# Side-chain substitutions in a nanobody against a nuclear transport factor 2 family protein

Target, a nuclear transport factor 2 family protein from Phenylobacterium sp. (possibly a single domain): MPSQDDTRLTLERYAAAWLKGDLPTLSALYADDIVFTYLGQHGLAGRHEGKPRALAALAEFTRRTGRRLKAVTDVMAGPNLGALVVREAMGPDAVEVTRVLVYTVRGGLMRTCTIYDEDPALIDRLVGDKPL

Starting binder, a 120-residue nanobody (VHH): QVQLQESGGGLVQAGGSLRLSCAASGSISSAFLIGWYRQAPGKQRELVAAIIIRRYIYYANSVKGRFTISRDNAANTVYLQMNSLKPEDTAVYYCNVDFLGRGLNNLDYWGQGTQVTVSS

Predicted complex (target, then binder):
Amino acid sequence: MPSQDDTRLTLERYAAAWLKGDLPTLSALYADDIVFTYLGQHGLAGRHEGKPRALAALAEFTRRTGRRLKAVTDVMAGPNLGALVVREAMGPDAVEVTRVLVYTVRGGLMRTCTIYDEDPALIDRLVGDKPL
Amino acid sequence: QVQLQESGGGLVQAGGSLRLSCAASGSISSAFLIGWYRQAPGKQRELVAAIIIRRYIYYANSVKGRFTISRDNAANTVYLQMNSLKPEDTAVYYCNVDFLGRGLNNLDYWGQGTQVTVSS
């Protein structure tokens, strides 16, 4: 049964794994059919459907942006949606930005993720125009 | 650090097959992504196939059903079996190993590439 408690527990597990760099646990929390969406005007923008493609896009985004998690500042959970508010350092200058990751969670697994960036222009510049 | 050496490229007629190998000088078992990229003349480098967290397999739509990625963990080697090759598969193929780290900048390694040429 979906609930706010189930959504919160799932996001808390994800946040804890992310802070530890536990990539296998992060990946296991994605549904096989997850849809991962980057907003913006860069080569990775748009929908990435399915776990293998979503994970490949995450790796490529990380490589291009050099992103590093600094903090998970809030975990929000409703009955259908959840969100993580995070601070990440970006690029060689380690510019710190806030990101909001909005999820749908069902059965303890993340089904969709849409990422909202405080500074979309910075992200566009770091990612560039190359596709996946 | 880790050095990657590709082999197995060459000239082949359309419809033919090639098997690429990428030997790593050290352990790649903890890599987040082990994959093959390619770059054709005048085009941007693209991800062709990848093994992610030792279990999830990605293929670009242009190669699904024709290419198979696999690995030999004991040998620190990754393979790309390329069947039903087409002239549009002509490119330099690069092996990539990406270790996503906690708060670290890009921990990835690239080979020098191996040329695949598919004649019509």

The site was largely helical, centred on target residues Lys51 to Arg63 and the neighbouring Leu23 and Pro24. All three binder CDR loops and part of the framework contacted the target. Numbering is sequential along each chain and follows no antibody scheme.

All structures and binding effects described here were computed, not measured. Each mutant was built on, and compared with, the best design up to that point, called the reference.

## The CDR2 loop

With phenylalanine in place of binder Tyr56, the predicted interaction suffered greatly. The tyrosine had hydrogen-bonded to target Lys51 and rested against Lys51 and Leu55, whereas the mutant could not be placed reliably on the target. Phenylalanine lacks only the hydroxyl, suggesting that this group helped to anchor the loop.

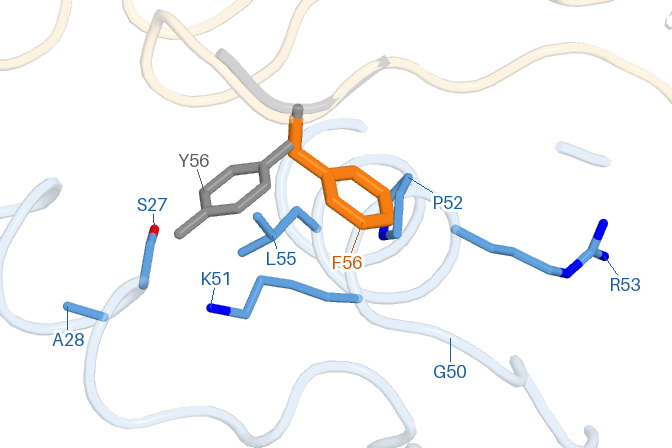
Phenylalanine in place of binder Tyr56, overlaid on the reference pose near target Lys51 and Leu55, with the old side chain gray, the new one orange and target residues blue. Only one of the repeated predictions is pictured each time, with dashes for its possible hydrogen bonds; the text counts only contacts that most of the models share.

Our model estimated that glycine in place of binder Arg54 boosted binding. Neither residue made a lasting contact with the target, so contacts did not explain the gain, although glycine may have eased the turn of the loop. This mutant became the reference.

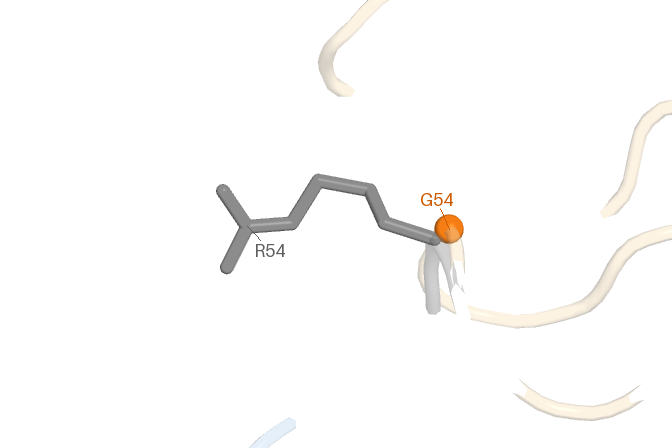
Glycine in place of binder Arg54, with no target residue close enough to be drawn.

## CDR1 and CDR3

Given isoleucine in place of Leu33 and histidine in place of Asp98, the binder was predicted to bind much less strongly. Leu33 had rested on target Ala56, but the isoleucine only grazed target Arg63. The histidine lay against Arg63 without the aspartate's salt bridge. Binder Phe32 also lost target Leu55, and binder Leu100 lost target Ala59. Looser packing along the helix may have contributed, but neither substitution could be blamed individually.

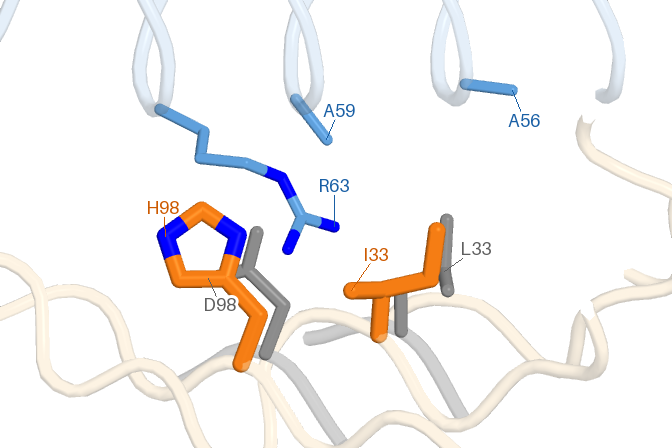
Isoleucine in place of binder Leu33 and histidine in place of Asp98, with target Ala56, Ala59 and Arg63.

Valine in place of binder Ile57, together with tyrosine in place of Gly103, was likely a wash. Both residues at position 57 only brushed target Pro52. Gly103 had been in marginal contact with target Arg68, and the tyrosine merely skimmed Leu19, Arg67 and Arg68. The added ring apparently found little to settle against, and the reference was kept.

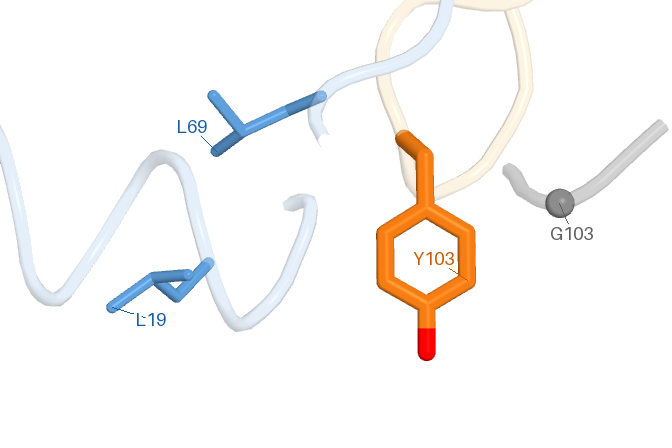
Tyrosine in place of binder Gly103 near target Leu19 and Leu69, with the reference binder overlaid on the new pose.

## Binder residues around target Pro52 and Leu55

The modelled interaction suffered badly with leucine in place of binder Tyr58. Like the tyrosine, leucine lay against target Pro52 and Arg53, but the hydrogen bond from binder framework Tyr37 to target Glu60 disappeared. A flat aromatic ring suits proline and arginine surfaces, and a branched side chain may have seated the binder differently.

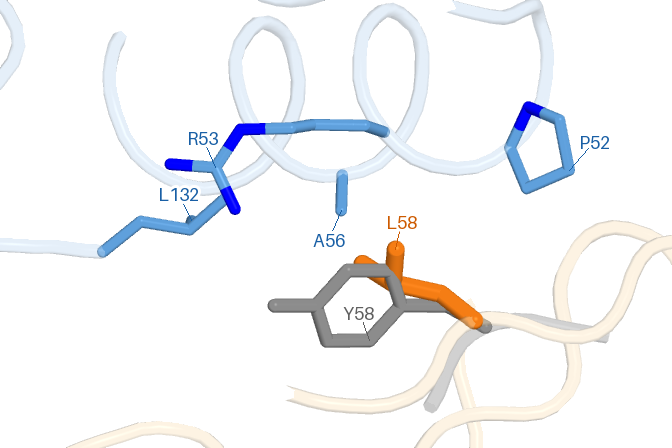
Leucine in place of binder Tyr58, with target Pro52, Arg53, Ala56 and Leu132.

By our model's estimate, asparagine in place of binder Ile52 with phenylalanine in place of Tyr58 sharply diminished binding. No dependable pose emerged. Ile52 had covered target Pro52, Leu55 and Ala56, a nonpolar patch that would offer an amide few hydrogen-bonding partners. That mismatch was a plausible cause, but the loss of the Tyr58 hydroxyl could also have mattered.

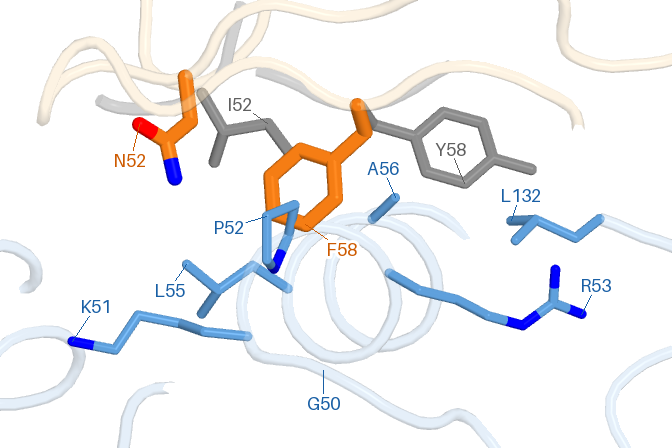
Asparagine in place of binder Ile52 and phenylalanine in place of Tyr58, overlaid on the reference pose near target Pro52, Arg53, Leu55 and Ala56.

With isoleucine in place of Phe32 and threonine in place of Gly103, the binder was expected to bind far less strongly. Its position on the target became uncertain. Phe32 had spanned target Leu23, Leu55 and Ala59, which the shorter isoleucine may have been unable to do, while Gly103 had only grazed target Arg68. The earlier tolerance of tyrosine at 103 pointed toward position 32, although a β-branched threonine could also have strained CDR3.

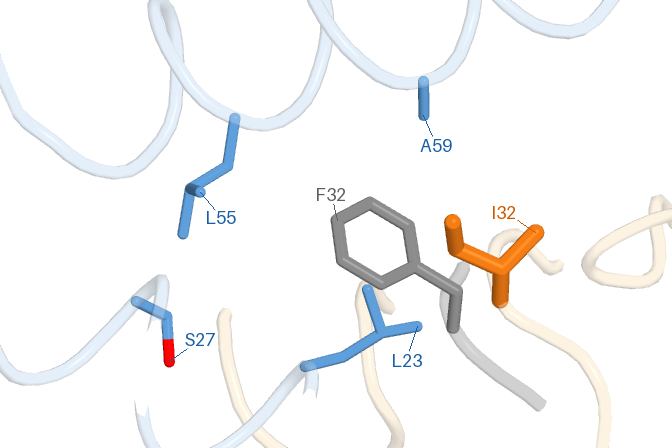
Isoleucine in place of binder Phe32, with target Leu23, Ser27, Leu55 and Ala59.

Aspartate in place of binder Tyr58 was likely a major setback. It stayed against target Pro52 and Arg53 and formed a salt bridge with Arg53, which also gained a hydrogen bond to the backbone of binder Tyr59. However, binder Tyr37 again lost its bond to target Glu60, and binder Ile52 left target Ala56. As with leucine, removing the ring seemed to disturb the wider interface, and the new charge pair did not compensate.

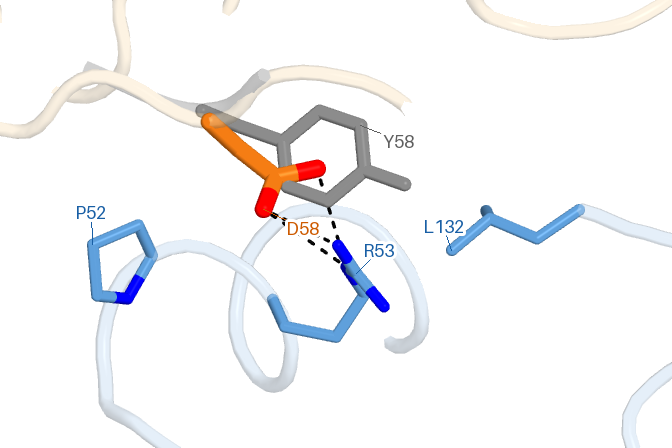
Aspartate in place of binder Tyr58, with target Pro52, Arg53 and Leu132.

With phenylalanine in place of both binder Tyr56 and Tyr58, the computed interaction suffered severely. The tyrosines had covered target Lys51, Pro52, Arg53 and Leu55, with Tyr56 hydrogen-bonded to Lys51, and the mutant had no well-defined pose. Phenylalanine at 56 had produced this result alone, so the role of the hydroxyl at 58 remained open.

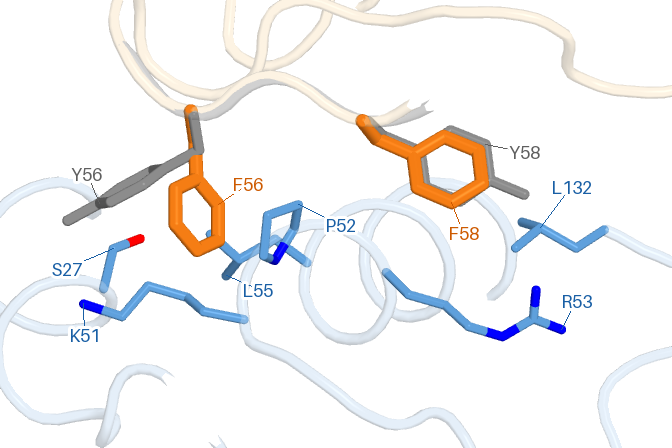
Phenylalanine in place of binder Tyr56 and Tyr58, overlaid on the reference pose near target Lys51, Pro52, Arg53 and Leu55.

## The flanks of the site

Our model estimated that valine in place of binder Ile53 with glutamate in place of Arg102 boosted binding. The contact at position 53 moved from target Leu23 to Pro24. Arg102 had only brushed target Gly21, whereas the glutamate lay against Lys20, a complementary charge, though without a salt bridge. The backbone of binder Gly103 gained hydrogen bonds to target Trp18 and Leu19, while binder Leu100 lost target Ala59. A better-seated CDR3 may have accounted for the gain, but the substitutions were not tested separately. Both entered the reference.

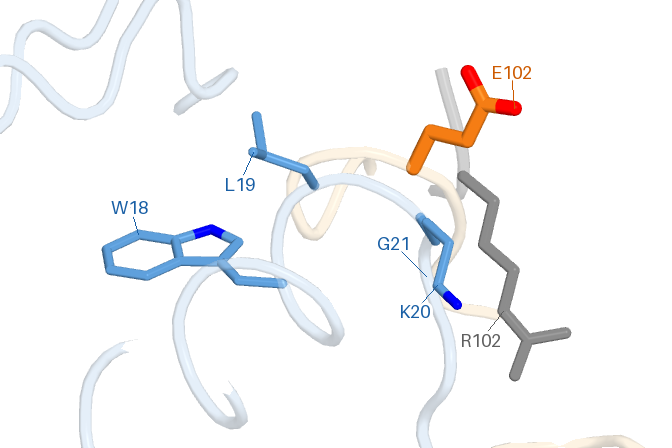
Glutamate in place of binder Arg102 near target Trp18, Leu19, Lys20 and Gly21, with the previous reference overlaid on the new pose.

Carrying tryptophan in place of Tyr58 and glutamine in place of Asp108, the binder was predicted to bind much less strongly. Tryptophan retained target Pro52 and Arg53 but lost Leu132, and glutamine touched target Arg63 without the salt bridge. Binder Leu33, Leu47 and Leu104 lost target Ala56, Leu132 and Leu58, respectively, although binder Asn106 gained a hydrogen bond to the backbone of target Thr62. The bulkier ring, the missing charge or both could have been responsible.

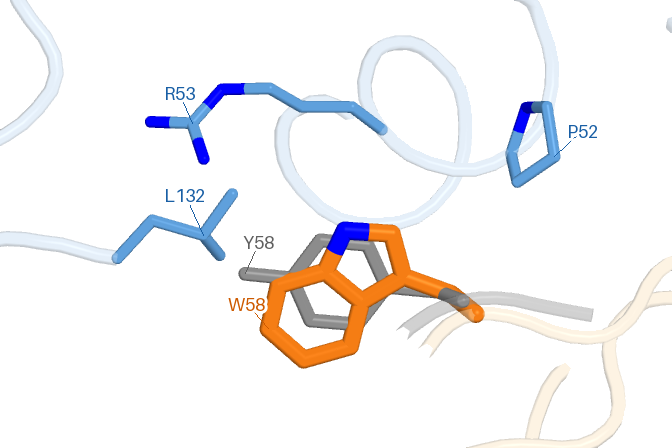
Tryptophan in place of binder Tyr58, with target Pro52, Arg53 and Leu132.

Lysine in place of binder Tyr58, combined with glutamate in place of Leu104, was likely a severe setback. The model found no convincing pose. Tyr58 had contacted target Pro52, Arg53 and Leu132, and Leu104 had nestled against target Trp18, Leu58 and Arg67. Lysine would bring a like charge toward Arg53, and glutamate would put a charge on a partly nonpolar surface, so either might have been unfavorable.

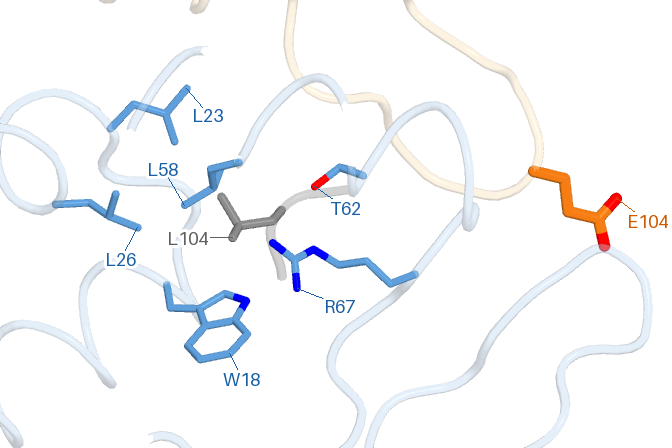
Glutamate in place of binder Leu104, overlaid on the reference pose near target Trp18, Leu58 and Arg67.

## The central helix and the CDR3 tip

The predicted interaction benefited from leucine in place of both binder Ile52 and Asp98. Leu52 kept target Leu55 and Ala56 but gave up Pro52. Leu98 exchanged the salt bridge to target Arg63 for packing against Ala59 and Arg63. Binder Leu33 shifted from target Ala56 to Ala59, and binder Tyr37 and Tyr56 gained packing on target Glu60 and Ser27, respectively. Binder Phe32 lost target Leu55, and binder Glu102 lost target Lys20.

Nonpolar coverage of the helix may have outweighed these losses, although neither leucine could be credited alone. The result also indicated that the missing salt bridge was not a sufficient explanation for the earlier His98 mutant. Both leucines were carried into the reference.

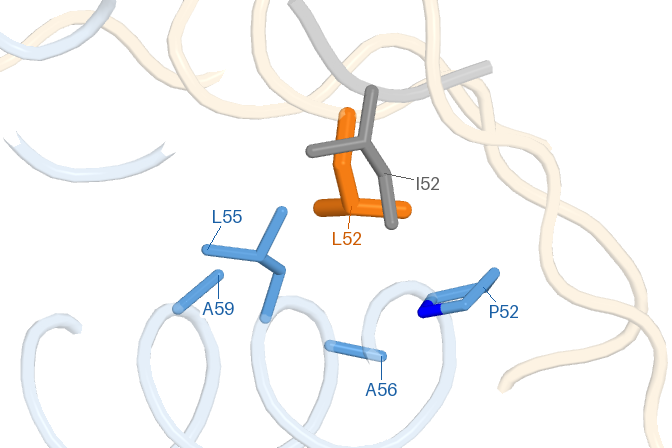
Leucine in place of binder Ile52, with target Pro52, Leu55, Ala56 and Ala59.

Our model estimated that tyrosine in place of binder Leu104 left binding essentially unchanged. In this reference the leucine lay against target Ala94. Tyrosine also reached target Gly66, Ala89, Met90 and Gly91, and hydrogen-bonded to the backbone of Met90, Gly91 and Ala94. These added contacts brought no evident advantage, perhaps because the loop tip was mobile, and leucine was retained.

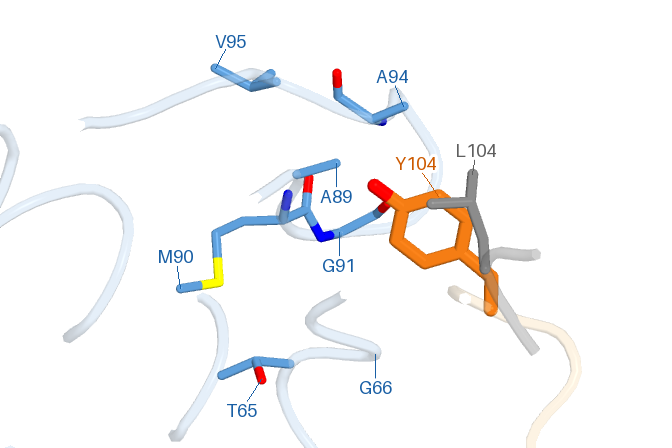
Tyrosine in place of binder Leu104, with target Gly66, Ala89, Met90, Gly91 and Ala94.

With proline in place of Leu52, the binder was expected to bind far less strongly. Proline kept target Leu55 but lost Ala56, while binder Val53 lost target Pro24 and binder Tyr56 lost target Ser27. Its short reach and constrained backbone probably displaced the surrounding part of CDR2.

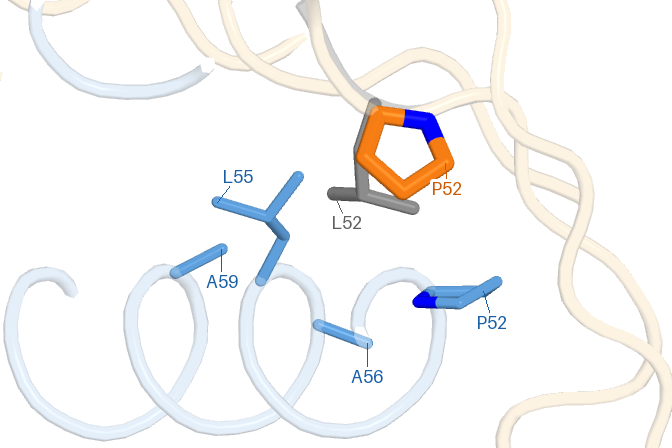
Proline in place of binder Leu52, with target Pro52, Leu55, Ala56 and Ala59.

Phenylalanine in place of binder Leu33 with isoleucine in place of Leu100 was likely a setback, though milder than the other losses. Position 33 still rested on target Ala59, and position 100 kept target Leu23 and added Thr62. In CDR2, however, Tyr56 lost target Ser27 and Tyr58 lost target Ala56. The altered side-chain shapes may have tilted the binder, but their effects were not separated.

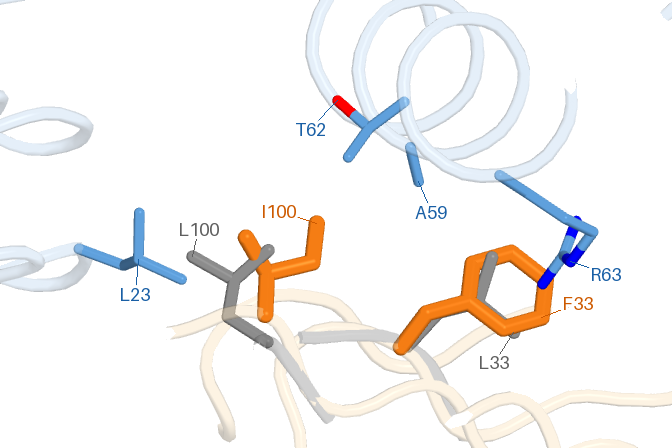
Phenylalanine in place of binder Leu33 and isoleucine in place of Leu100, with target Leu23, Ala59, Thr62 and Arg63.

## The assembled interface

The best design carried Leu52, Val53, Gly54, Leu98 and Glu102. It was predicted to be far better than the starting binder, and its interface was modelled with confidence.

Final binder: QVQLQESGGGLVQAGGSLRLSCAASGSISSAFLIGWYRQAPGKQRELVAAILVGRYIYYANSVKGRFTISRDNAANTVYLQMNSLKPEDTAVYYCNVLFLGEGLNNLDYWGQGTQVTVSS

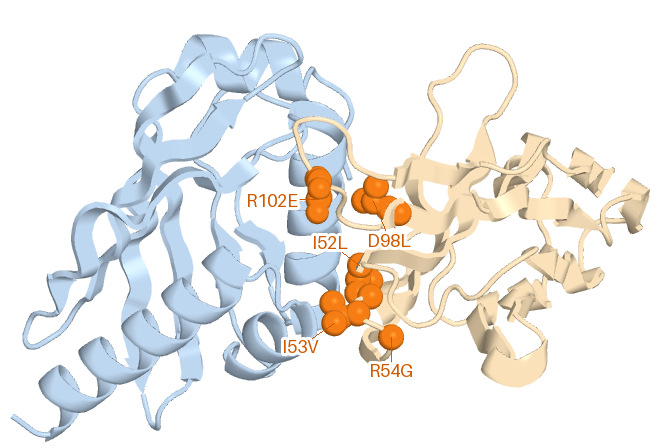
The final complex, with the target pale blue, the binder pale orange and side chains that differ from the start as orange spheres.

## What this target wants from a binder

The predictions favored nonpolar coverage of target Leu23, Leu55, Ala56 and Ala59, supplied by binder Phe32 and leucines at 33, 52, 98 and 100. Beside this patch they favored tyrosines at binder positions 56, with its hydroxyl on target Lys51, and 58, with its ring over target Pro52 and Arg53. Target Arg63 was held by hydrogen bonds from binder Tyr37 and Asn96 and a salt bridge from Asp108, and Tyr37 also bonded to target Glu60.

The periphery appeared more permissive. Glycine was favored at binder position 54, as was the pairing of Val53 with Glu102, while tyrosine at 104 and the pairing of Val57 with Tyr103 were neutral.

The clearest substitutions to avoid, according to the predictions, were phenylalanine at binder position 56, leucine or aspartate at 58, and proline at 52. Paired substitutions also cautioned against other replacements of Tyr58, a polar residue at 52, a smaller residue at 32 and removal of the charge at 108. Overall, the model favored preserving the fit along the target helix over adding isolated contacts.